Substitutions in a minibinder against a bHLH domain-containing protein

The target is a basic helix-loop-helix (bHLH) domain-containing protein from Bilateria, possibly a single domain of the full protein. Its site is a helical surface where leucine, isoleucine and phenylalanine side chains lie among charged and polar ones.

Target sequence: GFNLPGSNVKEKQSEQRMKVKSKNAAKTRRERENKEFYELAKLLPLPAAITSQLDKASIIRLTSSYLRMRAFFTDV

The starting binder has 78 residues and meets the site with two helices: MSEEAKILKEEIAEVEAQIMALAEELGKLIKQKEEEEKKGNAEEAEEISDEIIELPRALRRKIKILEELRKKLAEAEQ

Computed backbone of the complex, before any changes:
């Protein structure tokens, strides 16, 4: 049961605030994550139509491969 | 080879290694986040998201440094 009406009301209000903040925080993190990978993909010599379809793992692998390839050609 | 070019090549190799290490860590975190999402562990997945946001920023900064070093090397070798 409930021990204190005022305590219970504060707990419910706190839970609702935390749930709204958690949902907004998760959305913000996802947007930030997507933006960071978008910015990383812009370094690739590929059209945006292609990079927009890449998953994050592919963006990382292509970035690493591109940088190795550029180093190799610079030495030539 | 000039002494400047030798130093630049060593710095470039170090930054390339740092980039590859960061890329490897980021790949592991993406995989871990996917695993936690499959388990239904939303809070763990969100904690990993904070690390995932930070590492691409670090990668971009190191790639910028790498590009500047490569430019200096090209100038030193002309």
């Amino acid at each position: 049961g409930f021990n204190l009406p005022g305590s219970n009301v504060k707990e419910k209000q706190s839970e609702q605030r935390m749930k709204v903040k958690s949902k907004n925080a998760a959305k913000t993190r996802r947007e930030r994550e997507n933006k960071e990978f978008y910015e990383l993909a812009k370094l690739l010599p590929l059209p945006a139509a292609i990079t927009s379809q890449l998953d994050k793992a592919s963006i990382i692998r292509l970035t690493s491969s591109y940088l190795r390839m550029r180093a190799f050609f610079t030495d030539v | 080879m000039s002494e400047e070019a030798k130093i630049l090549k060593e710095e470039i190799a170090e930054v390339e290694a740092q980039i590859m290490a960061l890329a490897e860590e980021l790949g592991k975190l993406i995989k871990q986040k996917e695993e936690e999402e499959k388990k239904g562990n939303a809070e763990e997945a969100e904690e990993i998201s904070d690390e995932i946001i930070e590492l691409p920023r670090a990668l971009r900064r190191k790639i910028k440094i790498l590009e500047e070093l490569r430019k200096k090397l090209a100038e030193a070798e002309q």

All structures and binding effects described here are computed, and however reasonable they seem, none has been measured. Each design is made from the best one so far, called the baseline, and compared with it. Substitutions always refer to the binder.

Q: Design 1 places p.Arg57Ser in helix 2. How does it compare with the starting binder?

A: It ranks about the same, and the baseline stays. Binder Arg57 forms a salt bridge with target Glu36, which serine only grazes. A new bridge between binder Glu54 and target Arg32 may offset the loss.

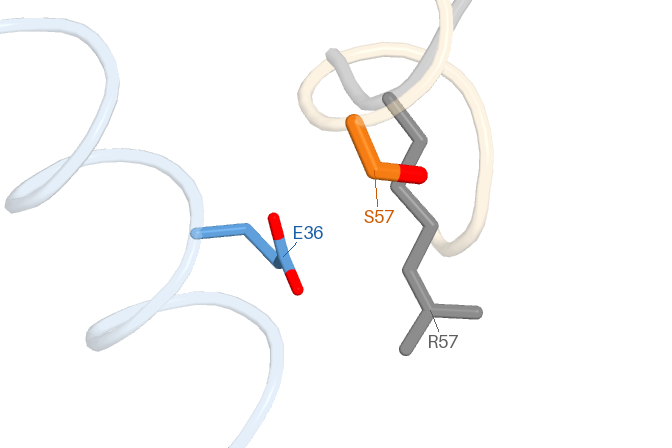
The p.Arg57Ser substitution beside target Glu36, with the old side chain in gray, the new one in orange and the target residue in blue. Throughout, dashed lines are the polar contacts of just the one model drawn; the text counts only contacts that most of the models share.

Q: What does p.Ile53Arg, also in helix 2, do in design 2?

A: It outperforms the baseline in silico and is carried forward. Binder Ile53 lies against target Arg29, Arg32 and Glu33, whereas the arginine finds no steady partner. A polar side chain may suit these charged surroundings, but the contacts do not explain the gain.

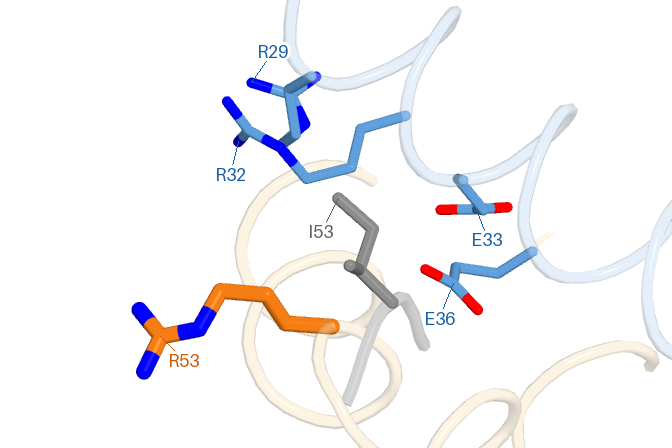
The p.Ile53Arg substitution with target Arg29, Arg32, Glu33 and Glu36.

Q: Design 3 introduces p.Ile30Leu in helix 1. What happens?

A: Predicted affinity is essentially unchanged, so isoleucine stays. Leucine still meets target Phe37 and Lys56 but gives up Ala57, while binder Ile52 gains contact with target Phe37. Either hydrophobic isomer seems to fit.

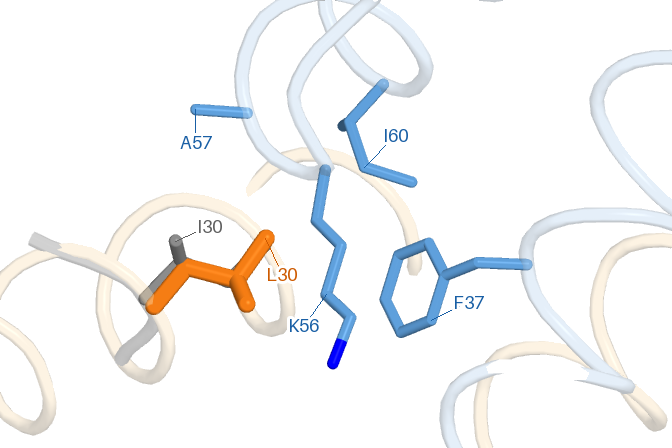
The p.Ile30Leu substitution with target Phe37, Lys56, Ala57 and Ile60.

Q: Design 4 combines p.Lys33Leu in helix 1 with p.Ile63Val in helix 2. Where does it rank?

A: It ranks far lower and is dropped. In the baseline, binder Lys33 pairs with target Glu33, and binder Ile63 rests against target Leu43 and Leu67. The variant cannot be placed reliably on the target, so its contacts are unknown. The lost charge, the shorter hydrophobic side chain or both could be responsible.

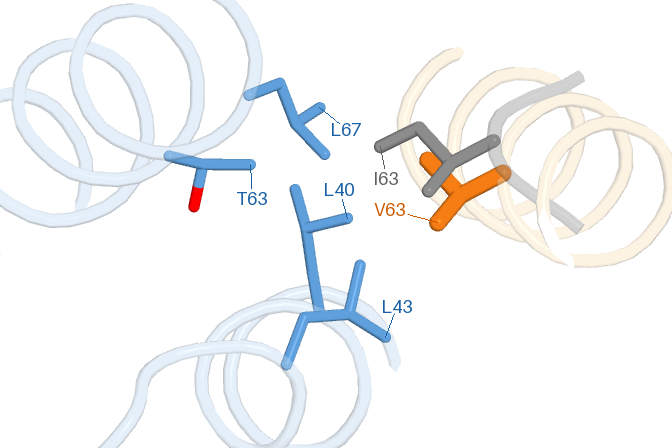
The p.Ile63Val substitution with target Leu40, Leu43, Thr63 and Leu67.

Q: How does design 5 fare with p.Met20Gln and p.Leu26Ile, both in helix 1?

A: Its predicted affinity is higher, and both substitutions join the baseline. Like methionine, binder Gln20 lies against target Ser64 and Arg68, but its amide also hydrogen-bonds to both, including the serine's backbone. Binder Ile26 retains leucine's contacts with target Phe37 and Ile60. Elsewhere, binder Ile52 reaches target Phe37, while binder Lys33 and Arg57 lose their salt bridges. The hydrogen bonds are a plausible cause, though neither substitution is tested alone.

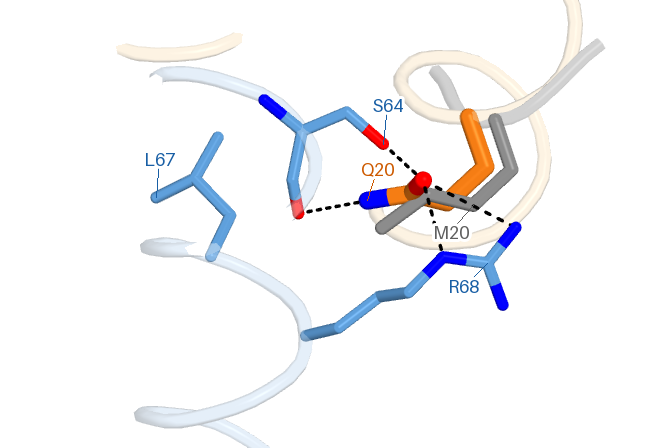
The p.Met20Gln substitution with target Ser64, Leu67 and Arg68.

Q: Design 6 puts p.Ser49Thr and p.Arg70Pro in helix 2. What is the result?

A: It underperforms badly in silico, and neither is kept. Binder position 49 only brushes the target with either side chain. Proline loses the hydrogen bond from binder Arg70 to target Thr74, and binder Gln20 no longer lies against target Arg68. Lacking a backbone NH, proline may also disturb the helix, but the two substitutions' effects cannot be separated.

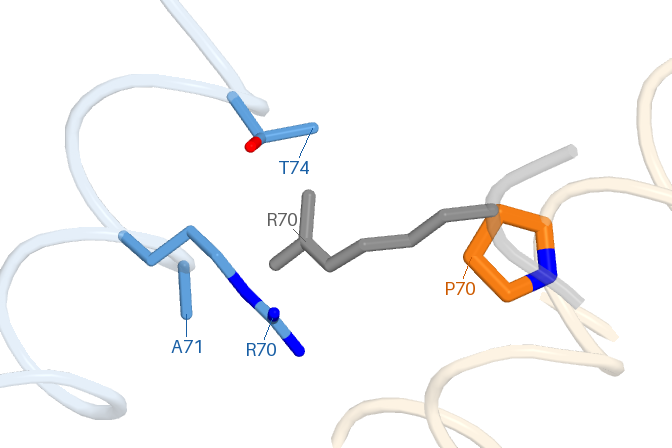
The p.Arg70Pro substitution with target Arg70, Ala71 and Thr74.

Q: What follows from p.Leu59Val in helix 2, the substitution in design 7?

A: The design is far inferior by the score, so leucine stays. Binder Leu59 sits against target Leu40, and with valine the model finds no dependable arrangement of the complex. Valine is shorter and branches closer to the backbone, so leucine's reach or shape probably matters.

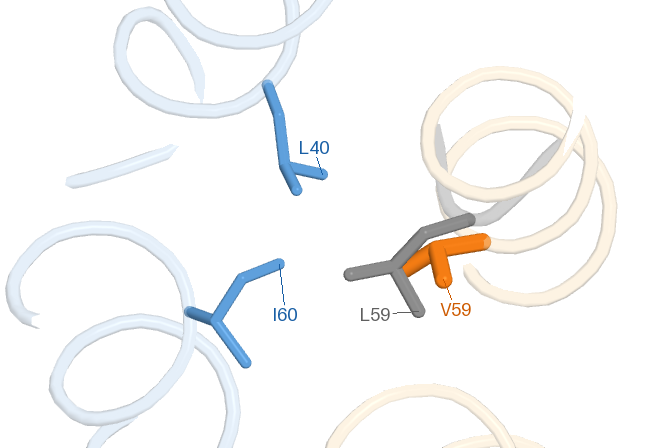
The p.Leu59Val substitution with target Leu40 and Ile60.

Q: Design 8 carries p.Leu66Phe, further along helix 2. How does it compare?

A: It ranks higher and becomes the baseline. Binder Leu66 only skims target Arg70, whereas the phenylalanine covers target Leu67, Arg70 and Ala71. Binder Glu16 also gains contact with target Ala71, and binder Arg70 settles against target Arg70, hydrogen-bonding to its backbone. The larger ring appears to fill space that leucine leaves open.

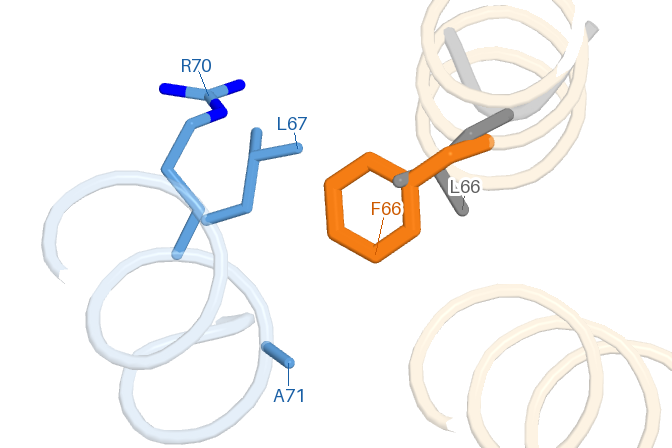
The p.Leu66Phe substitution with target Leu67, Arg70 and Ala71.

Q: Design 9 pairs p.Ile30Gln in helix 1 with p.Phe66Leu in helix 2. What is the effect?

A: Predicted affinity is much lower, and the baseline stands. Binder Gln30 keeps target Lys56 and Ala57 but loses Phe37, and binder Leu66 holds none of the ring's contacts. Binder Glu16, Ile19 and Gln20 also lose packing. Undoing the previous gain probably explains part of the drop, and a polar amide beside target Phe37 may add to it.

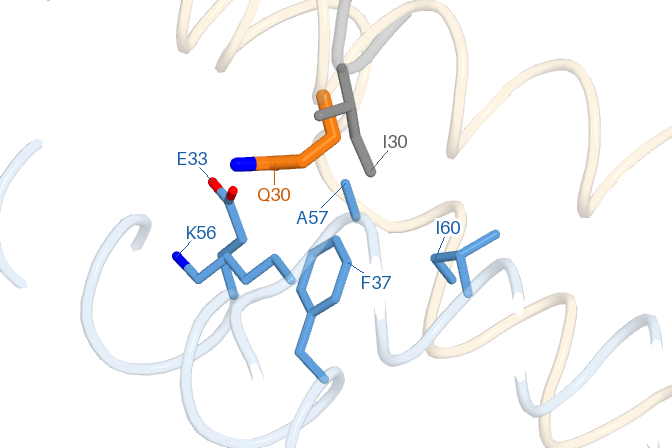
The p.Ile30Gln substitution with target Glu33, Phe37, Lys56, Ala57 and Ile60.

Q: Where does design 10 land, with p.Gln20Ala in helix 1 and p.Arg70Asp in helix 2?

A: It ranks far lower and is discarded. Alanine cannot make glutamine's hydrogen bonds to target Ser64 and Arg68. Binder Asp70 replaces a like-charge pairing with a salt bridge to target Arg70, but the hydrogen bond to that residue's backbone disappears, as does its bridge with binder Glu67. Either substitution could be at fault, and a new charge pair evidently guarantees no overall gain.

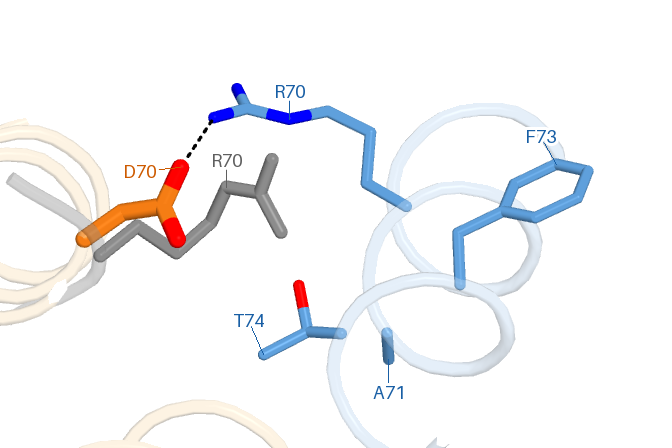
The p.Arg70Asp substitution with target Arg70, Ala71, Phe73 and Thr74.

Q: Design 11 brings p.Ala42Glu into helix 2. How does it fare?

A: It is about level by the score and is not adopted. Neither side chain makes steady contact with the target, which probably explains the indifference.

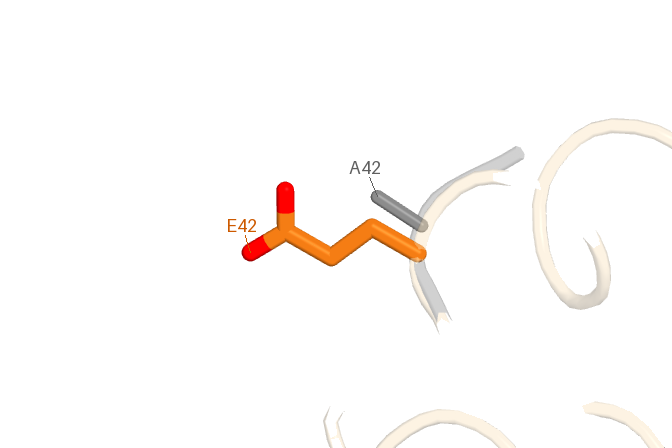
The p.Ala42Glu substitution, with no target residue near enough to draw.

Q: What do p.Leu59Phe and p.Phe66His, both in helix 2, do in design 12?

A: Together they underperform by a wide margin in silico, and neither is retained. Binder Leu59 ordinarily meets target Leu40, and binder Phe66 meets target Leu67, Arg70 and Ala71, but the new complex is too uncertain to read. Crowding at position 59 and a more polar ring at 66 are both possible causes.

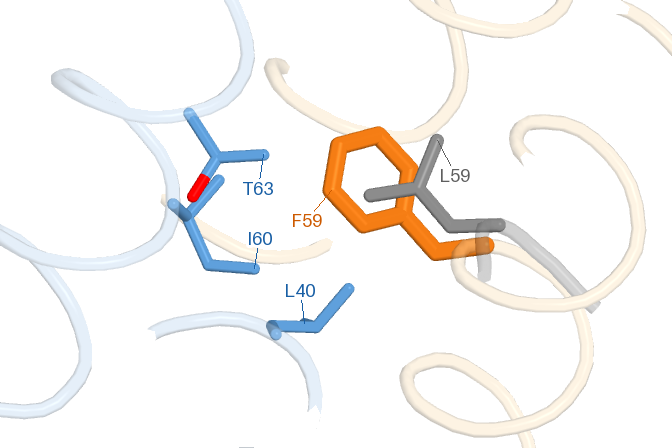
The p.Leu59Phe substitution with target Leu40, Ile60 and Thr63.

Q: Design 13 has p.Lys33Phe in helix 1. What happens to predicted affinity?

A: Predicted affinity is lower, so lysine remains. In the current baseline, binder Lys33 again bridges to target Glu33, despite the like charge of target Lys56 nearby. Phenylalanine leans on target Arg30 instead, which apparently does not repay the lost charge pair.

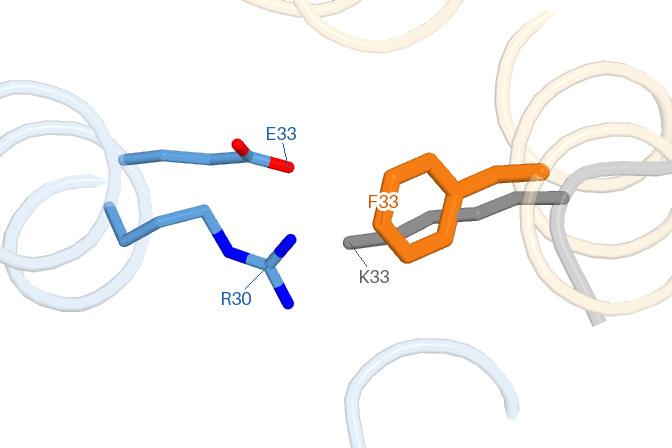
The p.Lys33Phe substitution with target Arg30 and Glu33.

Q: How does design 14 rank with p.Ile19Leu in helix 1?

A: It roughly ties with the baseline, which is kept. Both side chains rest on target Leu67, suggesting that hydrophobic contact matters more here than the position of the branch.

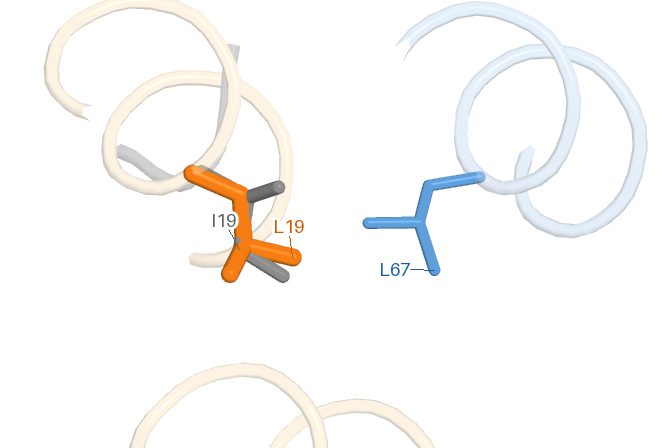
The p.Ile19Leu substitution with target Leu67.

Q: Design 15 makes the helix 2 substitution p.Glu67Asp. What is the outcome?

A: It is greatly inferior by the score and is set aside. Aspartate keeps the salt bridge to target Arg70 but loses glutamate's packing against it. Binder Phe66 also loses that arginine, binder Glu16 loses target Ala71, and binder Arg70 moves its hydrogen bond from the backbone of target Arg70 to target Thr74. Removing one methylene seems to unsettle the whole neighborhood.

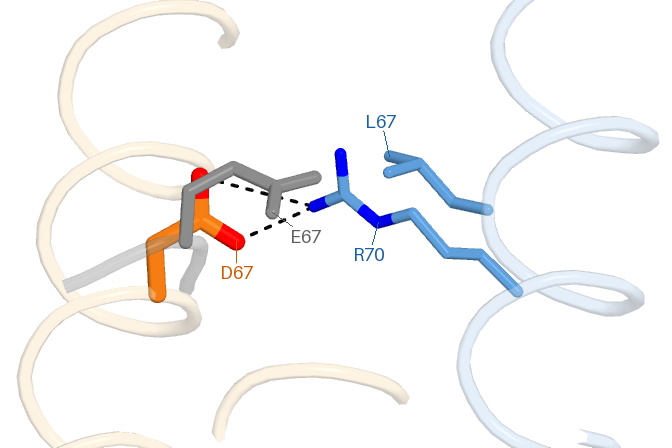
The p.Glu67Asp substitution with target Leu67 and Arg70.

Q: What comes of p.Gln20Tyr in helix 1, in design 16?

A: Predicted affinity is far lower, and glutamine stays. Tyrosine lies against target Arg68 and bonds to its backbone, but forfeits glutamine's hydrogen bonds and its contact with target Ser64. Binder Ile19 and Phe66 both come away from target Leu67, so the bulky ring may be wedging the surfaces apart.

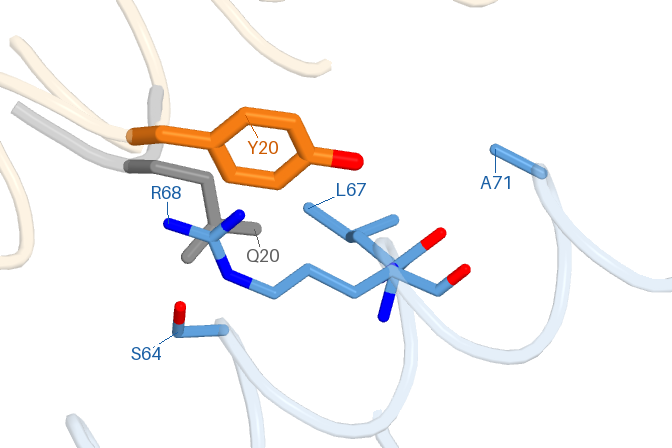
The p.Gln20Tyr substitution with target Ser64, Leu67, Arg68 and Ala71.

Q: Design 17 carries p.Glu67Leu in helix 2. How does it perform?

A: It underperforms in silico, leaving the baseline intact. Leucine trades the salt bridge with target Arg70 for contact with target Phe73. Binder Glu16 takes over the bridge, but binder Gln20 loses its hydrogen bond to target Arg68, and binder Ile63 loses target Leu67. Since aspartate costs more than leucine, charge alone is unlikely to explain the preference for glutamate.

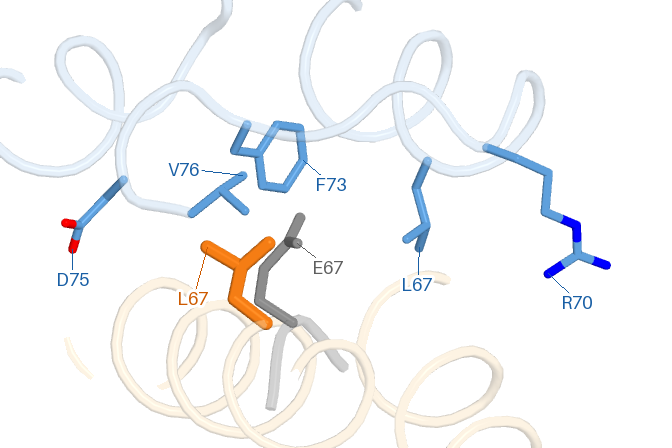
The p.Glu67Leu substitution with target Leu67, Arg70, Phe73, Asp75 and Val76.

Q: Design 18 introduces p.Pro56Val in helix 2. Where does it stand?

A: It is superior by the score and becomes the baseline. Valine touches target Glu36, Phe37 and Leu40, just as proline does. Nearby, binder Arg53 reaches target Glu36, and binder Arg60 gains a bridge to target Glu39 and contact with target Leu40. Binder Ile26 loses target Phe37, and binder Asp50 loses its bridge to target Arg29. Restoring a backbone NH may regularize the helix and seat its side chains better.

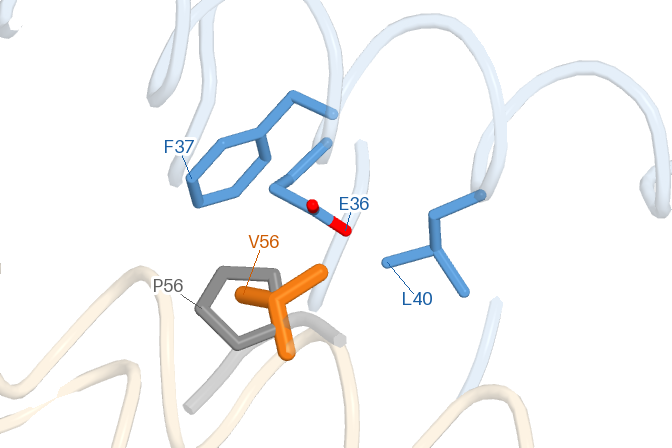
The p.Pro56Val substitution with target Glu36, Phe37 and Leu40.

Design 18 is the best overall. It carries p.Met20Gln, p.Leu26Ile, p.Ile53Arg, p.Pro56Val and p.Leu66Phe, ranks far higher than the starting binder and has a confidently predicted interface.

Final sequence: MSEEAKILKEEIAEVEAQIQALAEEIGKLIKQKEEEEKKGNAEEAEEISDEIRELVRALRRKIKIFEELRKKLAEAEQ

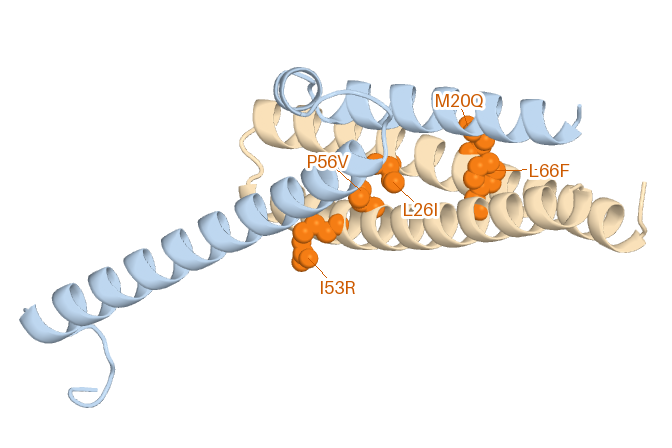
The final complex, with the target in pale blue, the binder in pale orange and side chains that differ from the start as orange spheres.

The predictions favor a binder with a hydrophobic strip along both helices. Binder Ile30, Ile52 and Val56 gather around target Phe37, binder Ile26 meets target Ile60, binder Leu59 meets target Leu40, and binder Ile19, Ile63 and Phe66 surround target Leu67. Binder positions 19 and 30 accept leucine or isoleucine, while the predictions prefer valine to proline at 56, leucine to valine at 59 and phenylalanine to leucine at 66.

Around this strip, they favor polar side chains of suitable length: binder Gln20 for target Ser64 and Arg68, binder Lys33 for target Glu33, and binder Glu67 for target Arg70. Binder Arg60 bridges to target Glu36 and Glu39, though it is never varied. Arginine is preferred to isoleucine at binder position 53, while the substitutions tried at 42 and 57 matter little.

The predictions argue against shortening binder residue 59 or 67, putting leucine at 67, or placing an aromatic ring at 20 or 33. Glutamine at 30, phenylalanine at 59, valine at 63, histidine at 66 and proline or aspartate at 70 also deserve caution, although each appears only alongside another substitution.